# Editing a nanobody against amicyanin

The target is amicyanin from Variovorax: MNRVSFGGASPRARALRGVVLGTLATFVSLAAHAASVATVDINKFMFMPMEITVAPGTTVRWINHDETPHTVISRDKTKLFVSKAMDTDDKFEFVFAKEGDYTYVCSVHPFMTGVVHVRKQ

The starting nanobody, numbered sequentially rather than by an antibody scheme: QVQLVESGGGPVEAGGSLRLSCAASGRTSDILVLAWFRQAPGKEREFLSVLIPIINEASIADSVKGRFTMSRDPAKITVYLQMNGLKPEDTAVYYCAANRGSLARGVDAPEQYNDWGQGTQVTVSS

Predicted structure:
Amino acid sequence: MNRVSFGGASPRARALRGVVLGTLATFVSLAAHAASVATVDINKFMFMPMEITVAPGTTVRWINHDETPHTVISRDKTKLFVSKAMDTDDKFEFVFAKEGDYTYVCSVHPFMTGVVHVRKQ
Amino acid sequence: QVQLVESGGGPVEAGGSLRLSCAASGRTSDILVLAWFRQAPGKEREFLSVLIPIINEASIADSVKGRFTMSRDPAKITVYLQMNGLKPEDTAVYYCAANRGSLARGVDAPEQYNDWGQGTQVTVSS
């Protein structure tokens, strides 16, 4: 009869639980207000959507999906933003801090127009 | 690189007028916008105006609207700042600046301008 040896109470050396006077790193979850990002797709010689409304502080991101280069150039009275030529898959971003209506165009295709409305709420 | 040279500054009496010029040279085809800034002693650079050549449109800062006008020579990359009704508080060094990349943080942010002229002094006596 072969004995099953589940023997050996190895001494369970429990590591003493040191009381860690830890600085509780209070993860103050500042619910960081995730910065808003709104996307405008440039496709088929159009800004899609052509009109958007965003809150102040929103980042608007343009992405060119066309093979033809396009631009995003402010035509409102403030002239706030100017992109370089955007090749396929290029992105341009602008943070809209102030309320207002911001018209823009593609300088290569002036019939391509869009508007960003910046409004509280 | 783009080189910018301002001219047309100098002393002027209050109520007077000056026209500043900025001549651009070098890789001028890379220029997206041209701007005027000014810096009074002990102050940060103040945005005055911007011109976007490809759409031939300009904007003027509210602080000088109605007195200052920005324009360009259509035959070359030369821009002008026409300053009318000058006041002692307009005393500053006036700078021309150019951006050659996208303007993603607003046309009024000096740190977005790649090229700067050496400046021209405007001194308005009372």

All structures and outcomes here are computed predictions, with no laboratory measurement behind them.

## 1. E57D

In the binder's CDR2, E57 forms salt bridges with target R75 and K79. Shortening it to aspartate is predicted to weaken binding relative to the starting design, which remains the reference, the best design so far. D57 keeps the K79 bridge but loses R75, probably because it lacks the reach to serve both.

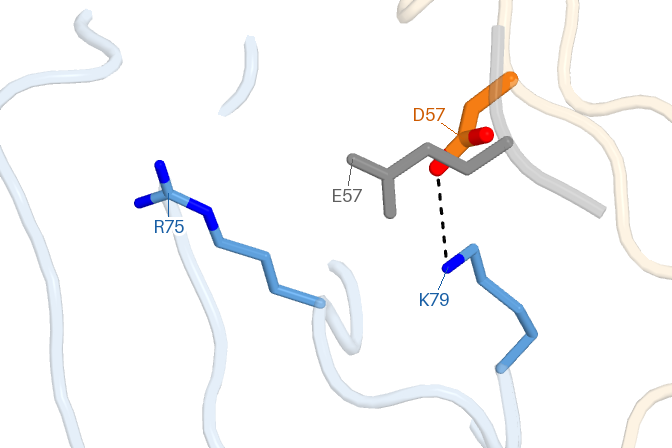
E57D beside target R75 and K79, with the old side chain gray, the new one orange and target residues blue. The close-ups each come from a single predicted structure, whose polar contacts are dashed; the text follows the consensus of the predictions, so the two can differ.

## 2. V50S/S102P

V50 in CDR2 only grazes target K79, while S102 in CDR3 rests against target S83 and F92 and hydrogen-bonds to the K84 backbone. The pair is computed to be unfavorable. The pose shifts, S50 makes no lasting contact, and P102 keeps only F92. Proline has no hydroxyl or backbone NH to donate a hydrogen bond, which may matter, though either edit could be responsible.

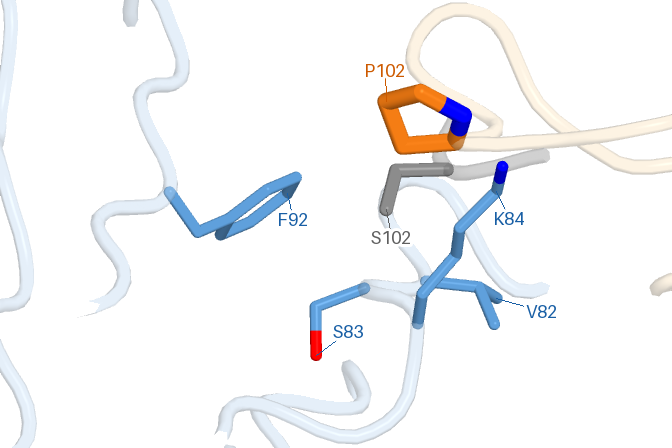
S102P with target V82, S83, K84 and F92.

## 3. L32I/S59F

L32 in CDR1 lies against target V82 and K84. S59 in CDR2 touches target K79 and hydrogen-bonds to the K77 backbone. Together, the edits are predicted to weaken binding. I32 only brushes the target, F59 trades the hydrogen bond for contact with target L80, and binder I52 loses its packing. The fit seems to loosen, but the two edits cannot be separated.

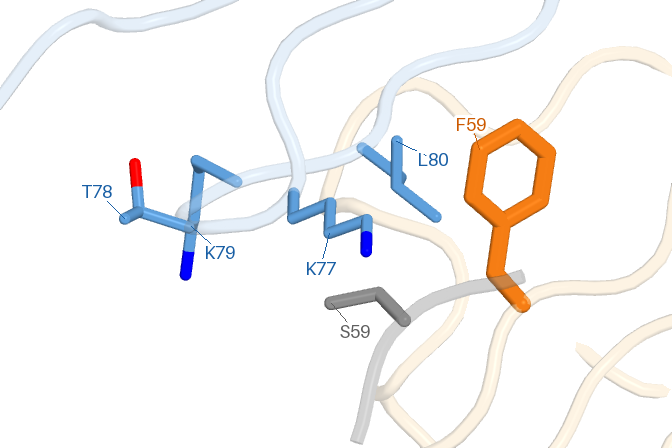
S59F with target K77, T78, K79 and L80.

## 4. V107P

V107 in CDR3 nestles against target K79 and L80 and makes a backbone-to-backbone hydrogen bond with L80. Proline here is computed to be strongly unfavorable, and the complex can no longer be placed reliably. Its ring removes the backbone NH and constrains the loop, plausibly disrupting the fit against L80.

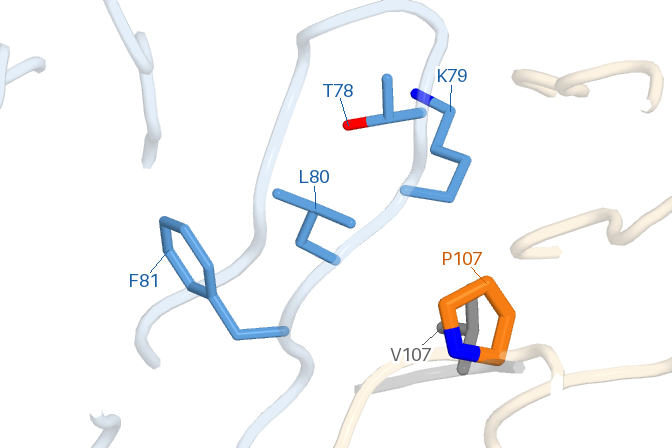
V107P with target T78, K79, L80 and F81.

## 5. L103V/G106K

In CDR3, L103 meets target V82 through both side-chain packing and a backbone hydrogen bond, while G106 lightly touches target L80 and F94. This design is predicted to weaken binding sharply. With no dependable pose to inspect, the reason is a guess: valine may be too short, or lysine may not fit where glycine sits.

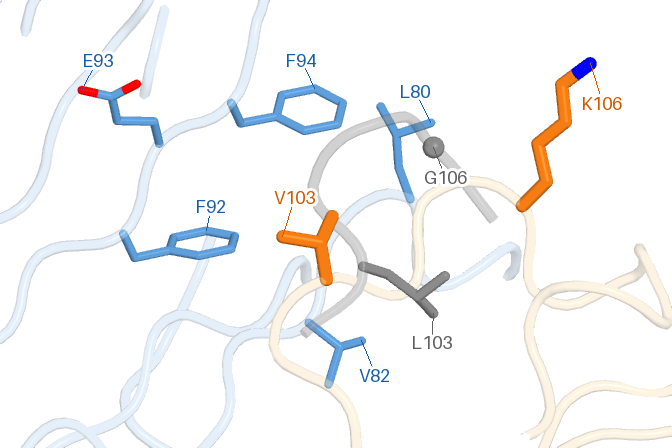
L103V/G106K with target L80, V82, F92, E93 and F94.

## 6. L103I

This edit changes L103, the CDR3 partner of target V82, on its own. It is computed to be favorable, and the design becomes the reference. I103 keeps both the packing and the backbone hydrogen bond, so the contacts do not explain the gain. Isoleucine's branch close to the backbone may favor an extended conformation suited to that pairing.

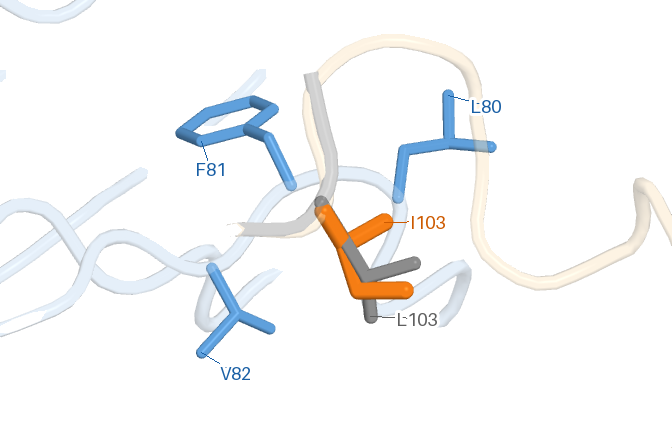
L103I with target L80, F81 and V82.

## 7. G101L/G106D

Both glycines are in CDR3, with G101 skimming target K84 and G106 skimming target L80 and F94. Replacing them is predicted to weaken binding greatly, leaving no trustworthy pose. The loop may need glycine's small size or backbone freedom. G106 has now changed in two unfavorable designs, although never alone.

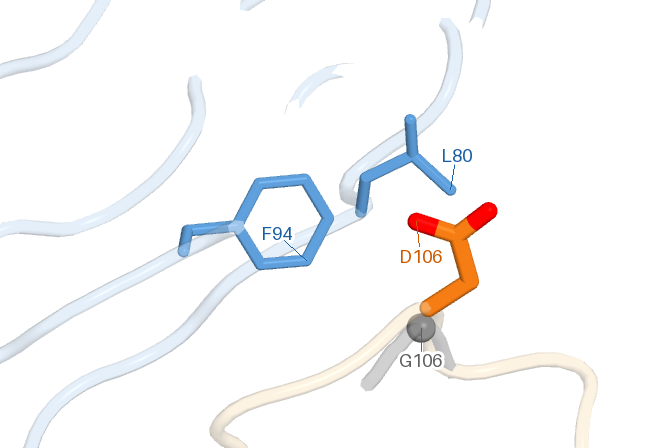
G106D, laid onto the earlier design's pose, with target L80 and F94.

## 8. L32Y

L32 in CDR1 spans target V82 and K84. Tyrosine in its place is computed to be unfavorable. Y32 still meets K84 but loses V82, suggesting that leucine's shape suits this spot better than a long, flat ring.

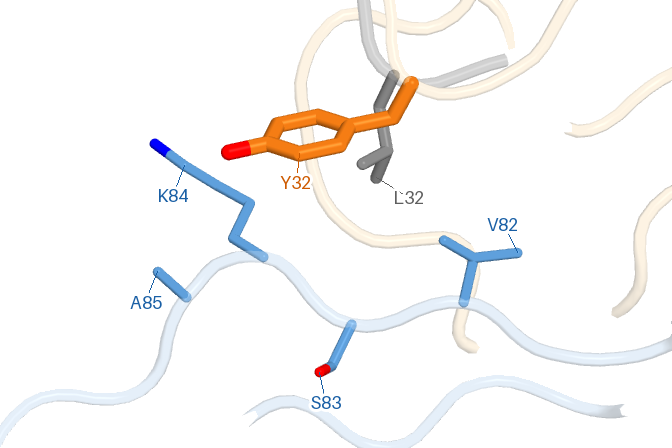
L32Y with target V82, S83, K84 and A85.

## 9. A58Q/S102M

A58 in CDR2 has only a glancing contact with target K79, whereas S102 touches target S83 and F92 and bonds to the K84 backbone. The combination is predicted to weaken binding substantially. Q58 finds no steady partner, M102 retains only F92, and binder V33 and I52 come away from target V82. A new salt bridge from binder D62 to target K77 does not compensate. Losing the serine hydroxyl may contribute, but its effect is not isolated.

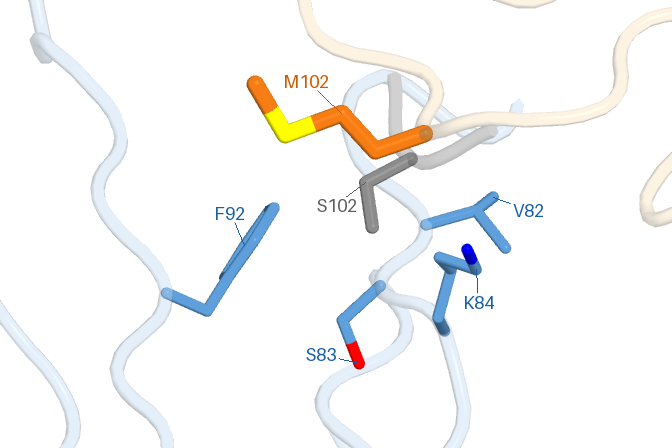
S102M with target V82, S83, K84 and F92.

## 10. S59Q

S59 in CDR2 bonds to the target's K77 backbone and lies against K79. Glutamine is computed to be highly unfavorable. Q59 keeps the hydrogen bond but loses K79. CDR3 gains backbone bonds to target T78 and L80, yet binder V33 and I52 both lose target V82. As with phenylalanine earlier, a larger residue here accompanies lost I52 packing, so small size appears to matter.

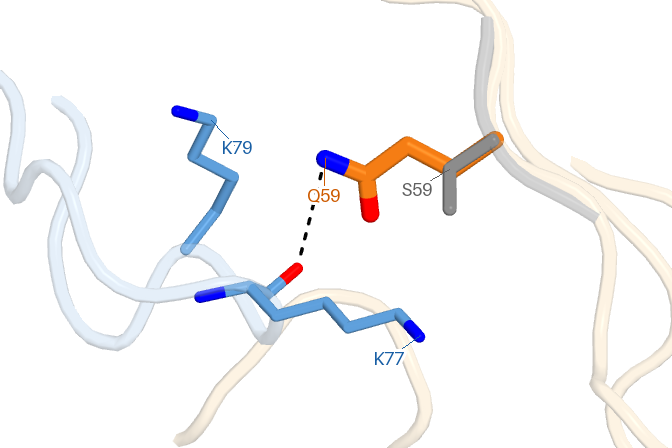
S59Q with target K77 and K79, the old binder laid onto the new pose.

## 11. I52S

I52 in CDR2 sits against target I73, K79 and V82. A large weakening of binding is predicted with serine, and no reliable pose emerges. A small polar side chain probably cannot cover the hydrophobic surface formed by I73, V82 and the lysine's carbon chain.

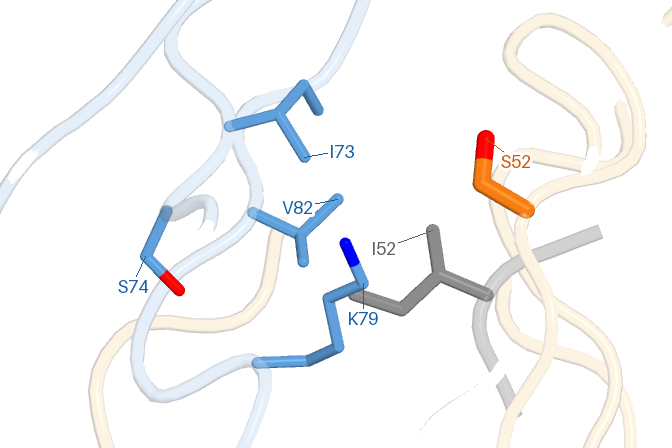
I52S with target I73, S74, K79 and V82.

## 12. V107G

In the current reference, V107 of CDR3 packs against target K79 and L80. Removing its side chain is computed to be very unfavorable, and the binder's placement becomes uncertain. Glycine has the backbone NH that proline lacks, so the two results together suggest that valine's shape and packing matter too.

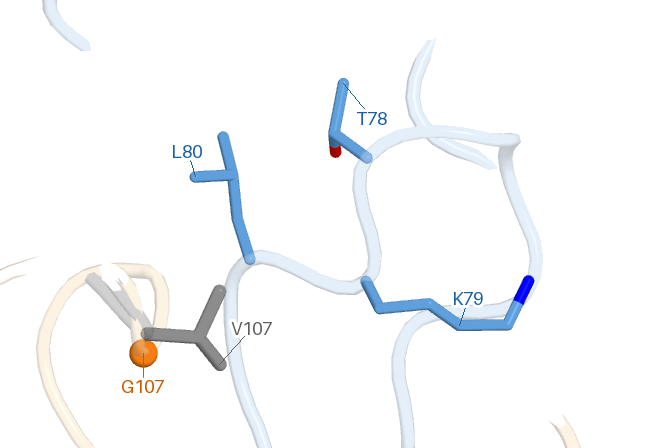
V107G, laid onto the earlier design's pose, with target T78, K79 and L80.

## 13. V33L

V33 in CDR1 touches target V82. Leucine, just one carbon larger, is predicted to weaken binding severely and yields no credible pose. Binder L32, I52 and I103 also gather around V82, so there may be little room for a longer side chain.

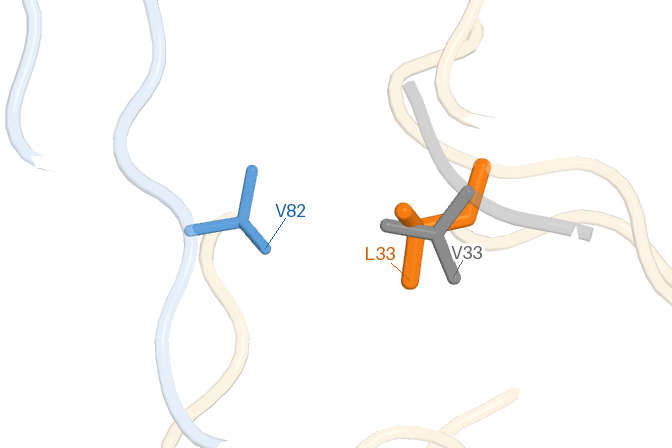
V33L with target V82.

## 14. A104D

A104 in CDR3 rests on target F92. Aspartate is predicted to strengthen binding, and this design becomes the reference, carrying L103I with it. D104 still touches F92 and forms no new salt bridge, so the contacts leave the gain unexplained. Negative charge may broadly complement the target's R75, K77, K79 and K84.

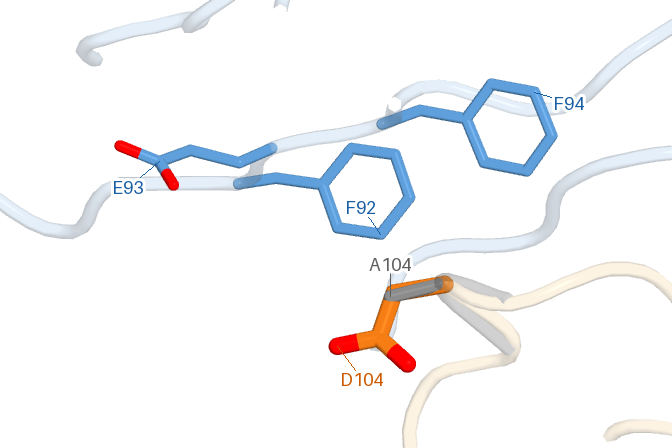
A104D with target F92, E93 and F94.

## 15. R100S/N114D

Neither R100 nor N114, both in CDR3, has a persistent contact with the target. The pair is computed to be favorable and joins the reference. The new residues make no steady contact either, and the only addition is binder K65 approaching the like-charged target K77, which is unlikely to help. Both edits make the binder more negative, which may suit this basic surface, or they may alter the loop's shape. Neither can be credited alone.

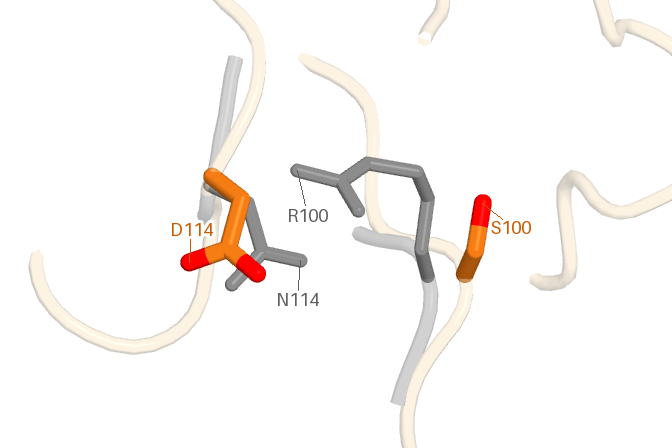
R100S/N114D, with no target residue close enough to be drawn.

## 16. L32Y

This edit returns on the updated reference, where L32 still contacts target V82 and K84. It is predicted to weaken binding, this time by a large margin. Y32 again keeps only K84, supporting the idea that the V82 contact matters, although the contacts do not show why the penalty grows.

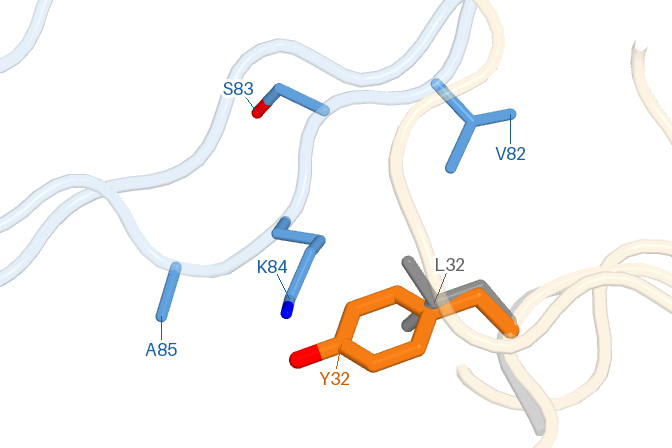
L32Y with target V82, S83, K84 and A85.

## 17. L32E/S102Y

L32 covers target V82 and K84, and S102 meets target S83, F92 and the K84 backbone. Changing both is computed to be strongly unfavorable. E32 holds no steady contact, despite the nearby lysine. Y102 packs against S83, K84 and F92 but lacks the hydrogen bond, and binder D104 loses F92. Either edit could be the cause, and added packing elsewhere does not offset the loss.

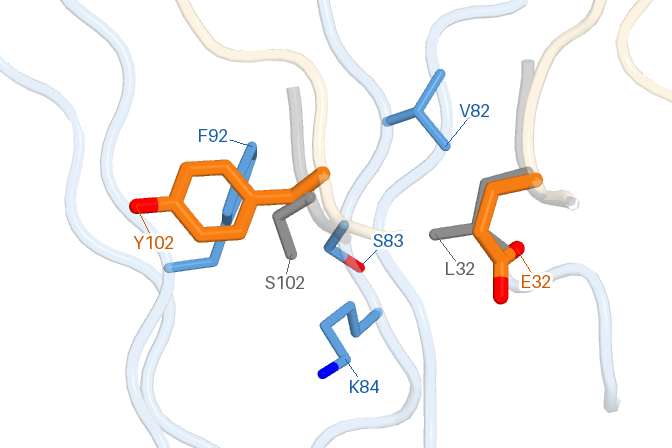
S102Y/L32E with target V82, S83, K84 and F92.

## What the predictions favor

The best design overall is design 15, carrying R100S/L103I/A104D/N114D. It has a confidently modelled interface and is predicted to bind much more strongly than the starting nanobody.

Its sequence is: QVQLVESGGGPVEAGGSLRLSCAASGRTSDILVLAWFRQAPGKEREFLSVLIPIINEASIADSVKGRFTMSRDPAKITVYLQMNGLKPEDTAVYYCAANSGSIDRGVDAPEQYDDWGQGTQVTVSS

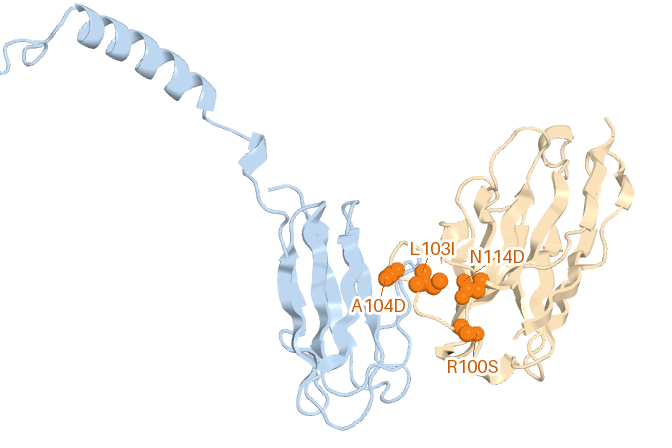
The final complex, with the target pale blue, the binder pale orange and side chains that differ from the start as orange spheres.

The predictions favor closely fitted aliphatic side chains around target V82: leucine at binder position 32, valine at 33, and isoleucine at 52 and 103. Binder I54 and I55 add packing against target S107 and I73, though neither is varied here. CDR3 pairs its backbone with target V82 and L80 through I103 and V107, and valine at 107 is preferred over proline or glycine.

Among polar positions, the models favor glutamate at binder 57, long enough to reach both target R75 and K79, and a small serine at 59 beside the target's K77 backbone. Serine at 102 and glycines at 101 and 106 seem worth keeping, although they change only in paired edits.

Extra negative charge in CDR3 accompanies predicted gains, at 104 and through R100S/N114D, but it is no general recipe, since designs with an acid at 32 or 106 fare poorly. The predictions argue against added bulk at 32, 33 and 59, against shrinking 52, 57 or 107, and against trading the packing around target V82 for new contacts elsewhere.